Side-chain substitutions in a minibinder against GK19388

The target was GK19388 from Drosophila willistoni, possibly a single domain of it, with the sequence: MGAHLASPHNFKEFNHLREVANKRRSYWLDINDLGKEGEYVSETTGMPSDFLLFQPNEPRNLNDSQHCIRLVDSEMDDEVCSSKFYFICELY

The starting design was a 63-residue minibinder: RRELLPVDPPPSDIPPGAEFIAPVPPLDPDDPEPRYAVARKVRGRLRVVAVNVSEEEARRLLR

Computed backbone of the complex, before any changes:
């Protein structure tokens, strides 16, 4: 069975993730700017992310150390990539 | 339709680059065998290795 980390490409797909996610939990998405700060790419496609919906005042990139994107409180936020969060597998 | 499978974080500290196993609900609810997902962190990126595998297969995938 093939799977990858959740990879929303539009608002409809993002809403599907929000439906399965516990609002108070953090879940990793396949989006990061590890290659170049401020350039968020989808690890699934290797291309710039088609869809971003950050919480107000995000991304902050605190201490230049937050490069991975999580789903939390039904929106996106940047966090330290080594953080221990839930994640969602997208099956294909 | 793509199916979404939320996975709990690993219960213990995992060394960087290590693969880990997490239990998941079976894709076939009539399957009595416990099912697992296998994932790893690669240079800070979470990568899914496998889902819906037996414990034996999950252990075989570990490094």
């Amino acid at each position: 069975m093939g799977a990858h980390l959740a990879s929303p490409h539009n608002f409809k797909e993002f809403n599907h993730l929000r439906e399965v996610a516990n609002k108070r939990r953090s879940y990793w998405l396949d989006i990061n700017d590890l290659g170049k700060e401020g350039e968020y790419v989808s690890e699934t496609t290797g291309m710039p992310s088609d869809f971003l919906l950050f919480q107000p005042n995000e991304p902050r990139n605190l201490n230049d150390s937050q490069h991975c994107i999580r789903l939390v409180d039904s929106e996106m936020d940047d966090e330290v990539c080594s953080s221990k969060f839930y994640f969602i597998c997208e099956l294909y | 339709r793509r199916e979404l499978l939320p996975v709990d974080p690993p219960p213990s500290d995992i060394p960087p680059g290590a693969e880990f196993i997490a239990p998941v609900p079976p894709l076939d609810p009539d399957d009595p065998e416990p099912r697992y997902a296998v994932a790893r962190k690669v240079r800070g990126r979470l990568r899914v290795v496998a889902v819906n595998v037996s414990e034996e297969e999950a252990r075989r995938l570990l490094r």

Every structure and outcome here reflects a computational prediction of the interface rather than a laboratory measurement.

The first round made two loop substitutions, R2K and R43Q. Put simply, the pair was predicted to leave the binder sticking about as tightly as before. Lysine preserved the positive charge at position 2, along with the packing and salt bridge to target E90, while Q43 gave up only a marginal contact with target L34. The starting design remained the incumbent, the best design so far.

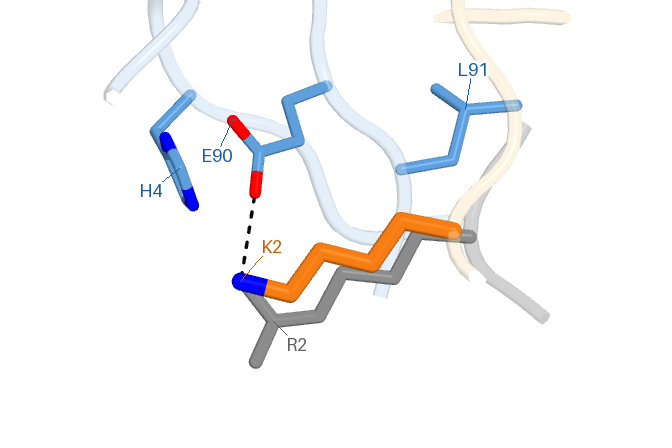
R2K near target H4, E90 and L91, with the old side chain in gray, the new one in orange and target residues in blue. The close-ups each come from a single predicted structure, whose polar contacts are dashed; the description keeps to bonds found in a majority of the models.

The second round replaced two loop prolines through P25E and P34R. This variant's affinity was estimated to be higher than the incumbent's. P25 had lacked a steady partner, whereas E25 formed a salt bridge with target R25. Position 34 made no stable contact in either form. Elsewhere, binder R2 gained a salt bridge with target E13, and several packing contacts shifted. The added charge pairing was a plausible cause, although neither substitution was tested alone. Both were carried forward.

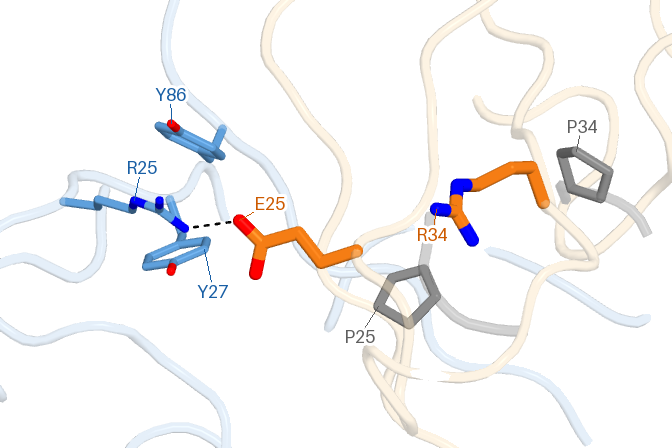
P25E and P34R, with the old binder laid onto the new pose, and target R25, Y27 and Y86.

The third round combined E3V, in a loop, with R45M, in the fourth strand. Calculations indicated that they were roughly neutral toward complex formation. Position 3 held target L91 through a backbone hydrogen bond, which valine preserved. M45 lost the salt bridge to target E43 and the contact with L34, but packed against target D30, N32, E43 and C68. Binder R47 took over the salt bridge, perhaps compensating. Neither substitution was kept.

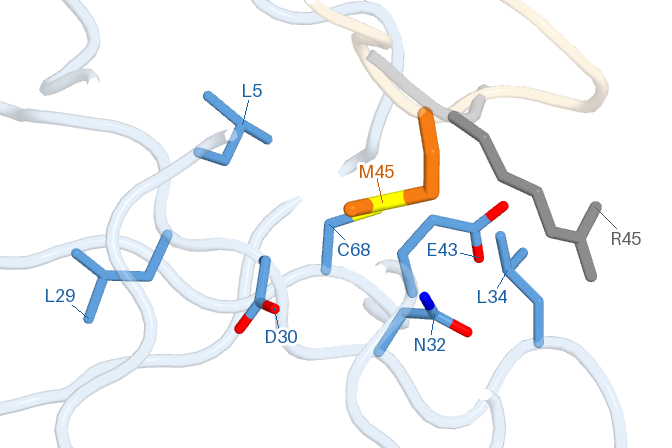
R45M with target D30, N32, L34, E43 and C68.

The fourth round tested G44V and V48T: a far worse binder, by prediction. V44, in a loop, packed against target C81, which glycine had only grazed. In the fourth strand, V48 had rested on target H4, L5 and C89; T48 kept only H4 of these and hydrogen bonded to the backbone of target A3. Binder residues 10 to 12 also lost contacts with target K84. Placing a hydroxyl in a largely nonpolar site may have been costly, and the incumbent stood.

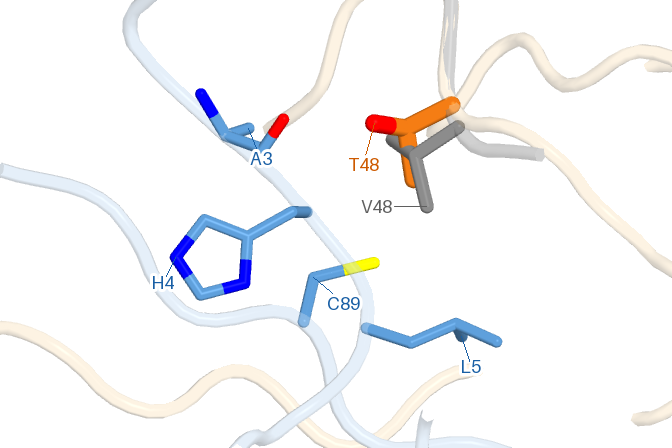
V48T with target A3, H4, L5 and C89.

Carrying R2L and L4W, the binder of the fifth round was predicted to interact far more weakly than the incumbent. No reliable bound arrangement emerged, leaving only the old contacts to interpret. R2 had paired with target E13 and E90, and L4, in the first strand, had nestled among target H16, L17, V20, I88 and E90. Tryptophan may have been too bulky for that pocket, though the lost charge could not be excluded here. The pair was discarded.

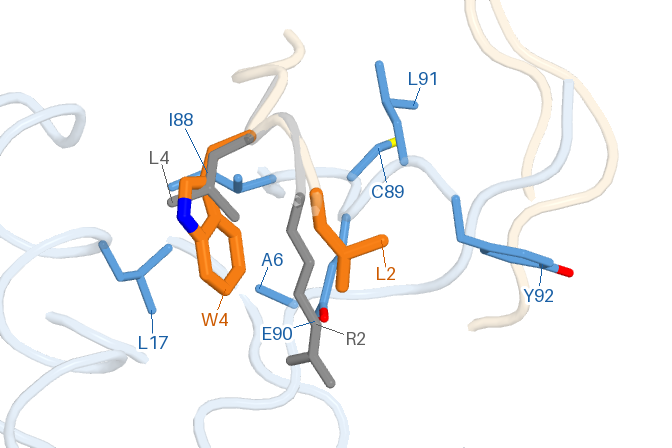
L4W and R2L with target L17, I88, E90 and Y92.

With D8P and E25P installed in the sixth round, the binder was expected to be about equivalent to the incumbent. P8 packed against target Y86, which the loop aspartate had only brushed, while restoring P25 removed the salt bridge to target R25. The new packing may have offset that loss, or the bridge may have mattered little. The incumbent retained D8 and E25.

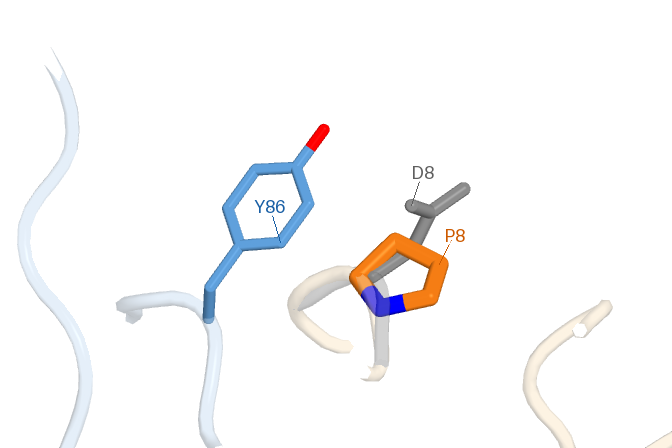
D8P with target Y86.

The seventh round introduced V7I and S12E. In short, the modelled binder held on much as before. In the first strand, I7 kept the backbone hydrogen bond and packing with target F87 and also reached target C89. In the following loop, E12 still bonded to target K84 through its backbone. Binder R2 lost its bridge to target E13. The slightly larger branched side chain seemed tolerated, but neither change was adopted.

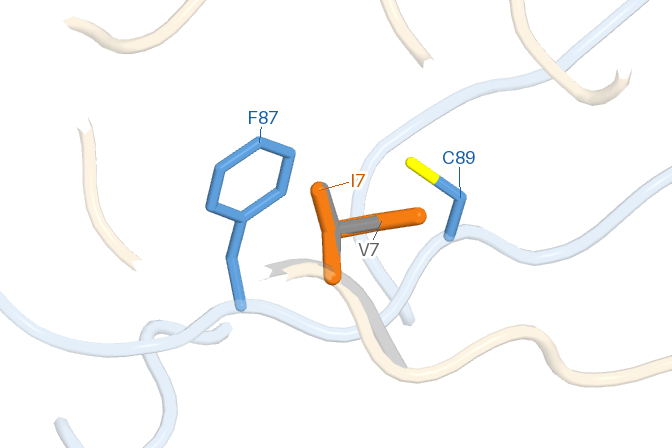
V7I with target F87 and C89.

The eighth round paired F20H with V48I. The variant's estimated affinity was lower than the incumbent's. F20, in the second strand, had packed against target F87, and the more polar histidine scarcely reached it. I48 retained valine's partners and added target A3 and F87. Weaker aromatic packing or crowding at position 48 could each have been responsible, and the variant was set aside.

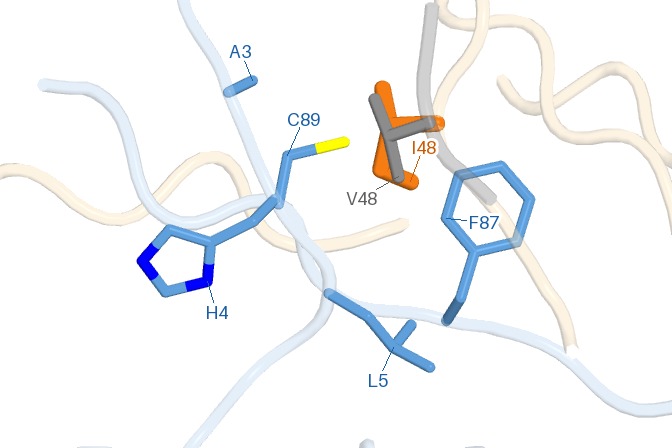
V48I with target A3, H4, L5, F87 and C89.

The ninth round made L5I and P10L, which calculations indicated disfavored complex formation. In the first strand, I5 preserved the backbone hydrogen bond to target C89 and the packing on target L91. L10 largely lost proline's contact with target K84, and binder P11 lost its backbone bond to that lysine. Because proline restricts the backbone, its removal may have loosened the loop. The incumbent was unchanged.

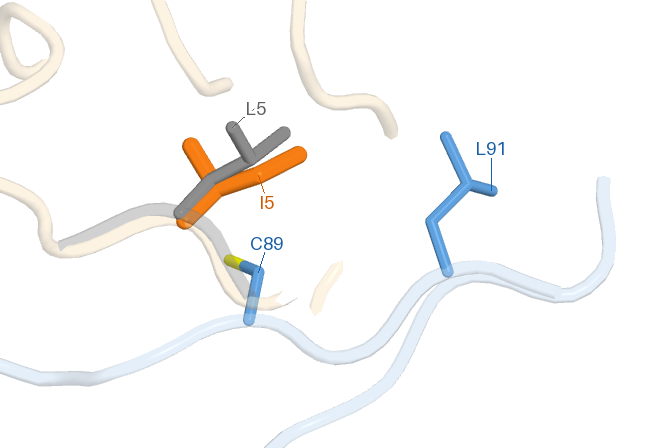
L5I with target C89 and L91.

The tenth round brought R2Y and V7Q: a much poorer predicted binder. It could not be placed on the target with confidence and was dropped. Tyrosine lacked the charge that had paired R2 with target E13 and E90. Glutamine put a flexible polar group where valine, a good strand former, had lain against target F87. Either change could have contributed.

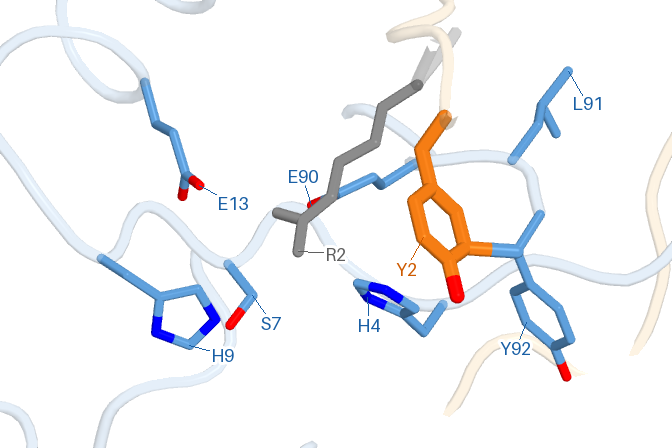
R2Y with target E13, E90, L91 and Y92.

Bearing V7A and F20A, the binder of the eleventh round formed a far weaker computed interaction than the incumbent. Its bound position was uncertain. Both original side chains had packed against target F87, so trimming them to methyl groups probably removed much of the hydrophobic cover around that ring. Neither alanine was retained.

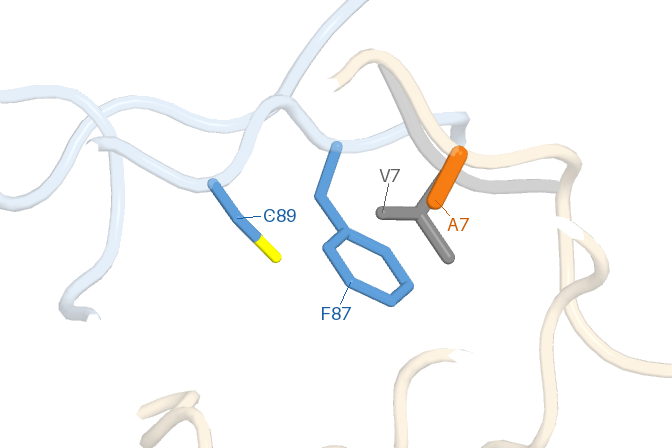
V7A with target F87 and C89.

With R2N and F20L in place, the twelfth round's design was expected to be a greatly inferior binder. Again no dependable complex was obtained. Asparagine could not reproduce arginine's salt bridges, and leucine, though hydrophobic, offered target F87 no aromatic ring. Histidine, alanine and leucine at position 20 had now all accompanied declines, suggesting a preference for phenylalanine, although each came with a second substitution. The incumbent stayed.

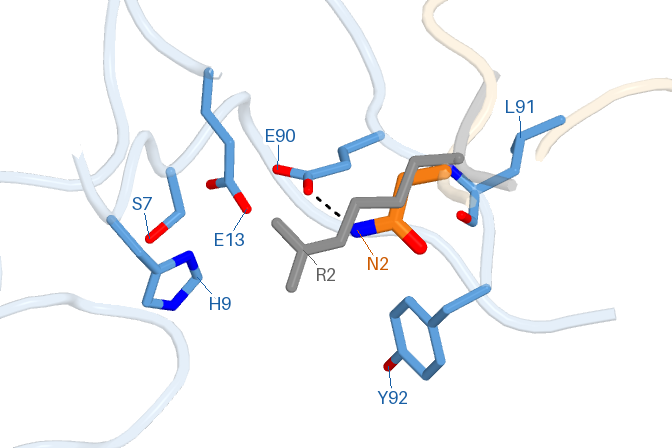
R2N with target H9, E13, E90 and Y92.

The thirteenth round combined R2L and G44V. Put simply, the binder was predicted to stick about as well as before. L2 packed against target E90 without salt bridges, V44 lay against target L34 and C81, and binder residues 10 to 12 again lost their contacts with target K84. Although not kept, this tolerated pair pointed to V48T and L4W as the likely causes of the declines in the fourth and fifth rounds. Since the charge at position 2 seemed dispensable, suspicion also shifted toward V7Q and F20L.

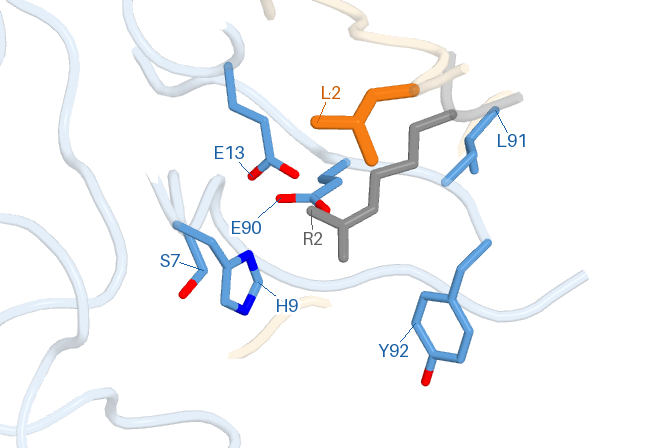
R2L with target H9, E13, E90 and Y92.

The fourteenth round made the loop substitutions E3A and P11R. Affinity was estimated to be far below the incumbent's. Binder A3 kept the backbone bond to target L91 and added packing there. R11 had no steady contact, and binder P10 left target K84, although binder D13 gained a salt bridge to it. Similar losses had just been tolerated, so the contacts did not explain so large a decline. Altered loop shape or repulsion between arginine and the target lysine were possibilities. The variant was rejected.

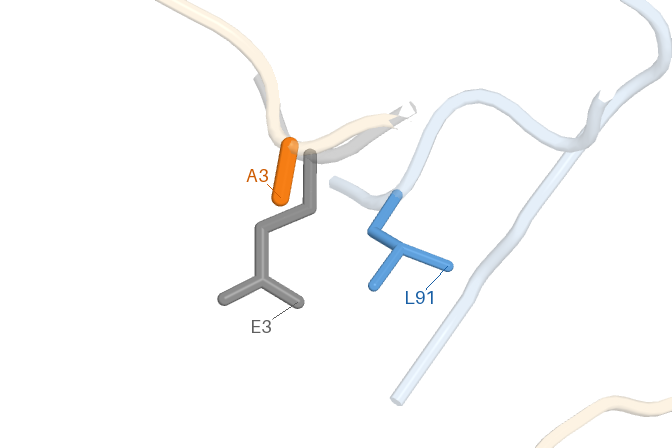
E3A with target L91.

The fifteenth round tested P9L and V48A. Calculations indicated that they strongly disfavored complex formation, and gave no trustworthy bound structure. The loop residue P9 had rested on target F85 and Y86, and V48 on target H4, L5 and C89. Leucine may have relaxed the loop, and alanine may have left valine's site underfilled, but the effects could not be separated. The incumbent held.

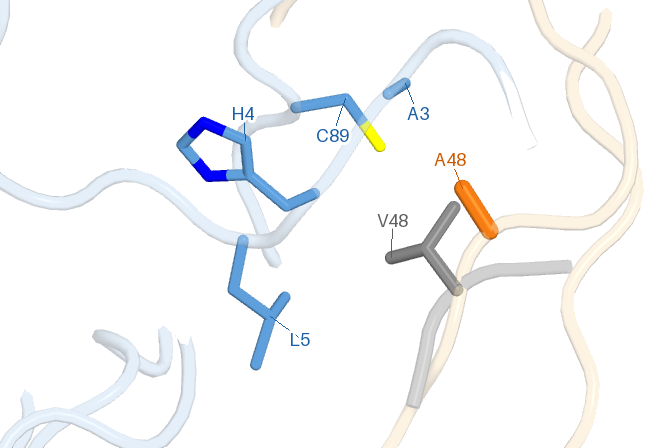
V48A with target A3, H4, L5 and C89.

The sixteenth round introduced L5V and D8L: a better binder, as modelled. V5 maintained the backbone bond to target C89 and the packing on target L91, while L8 packed against target Y86, which aspartate had hardly reached. Binder E3 gained packing on target L91, and binder P11 and S12 lost their backbone bonds to target K84. Leucine may have covered the tyrosine ring better, and valine may have steadied the first strand, but neither could be credited alone. Both were carried forward.

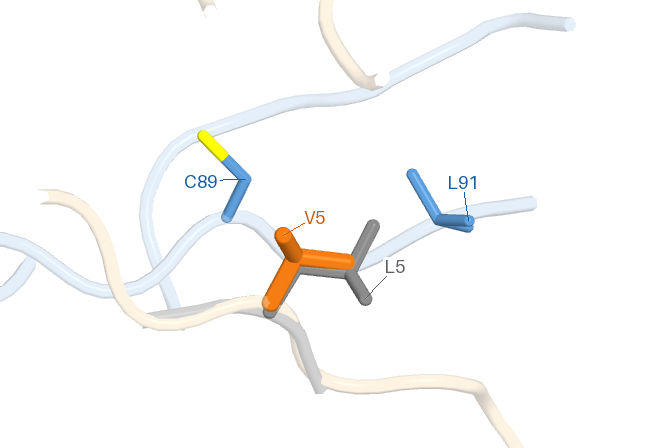
L5V with target C89 and L91.

The best design overall thus carried L5V, D8L, P25E and P34R. It had a confidently modelled interface and was predicted to bind far better than the starting design. Its sequence was: RRELVPVLPPPSDIPPGAEFIAPVEPLDPDDPERRYAVARKVRGRLRVVAVNVSEEEARRLLR

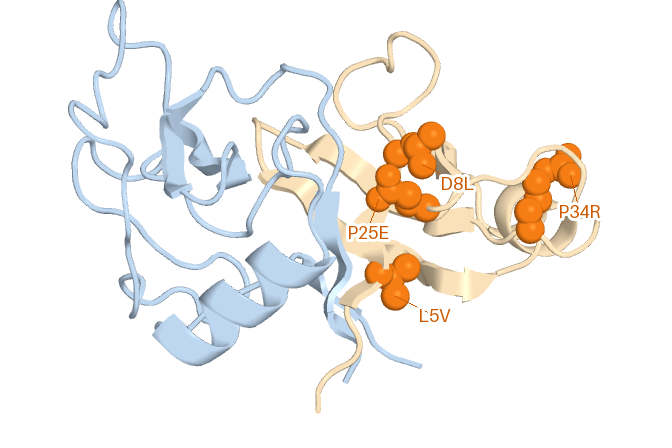
The final complex, with the target in pale blue, the binder in pale orange and side chains that differ from the start as orange spheres.

Taken together, the predictions favored a binder that paired its backbone at positions 3, 5 and 7 with target L91, C89 and F87, and surrounded that pairing with closely fitted nonpolar side chains. They favored leucine at position 4 against the target helix, valine or isoleucine at 7 and phenylalanine at 20 around target F87, and valine at 48 beside target C89. The best design also had valine at 5, leucine at 8 on target Y86, prolines at 9 to 11 and glutamate at 25 opposite target R25, whereas positions 2, 3 and 45 could give up their charges. As far as paired substitutions could show, the predictions argued against great bulk at 4, polar or undersized side chains at 7 and 48, and replacement of binder F20 or the prolines at 9 to 11.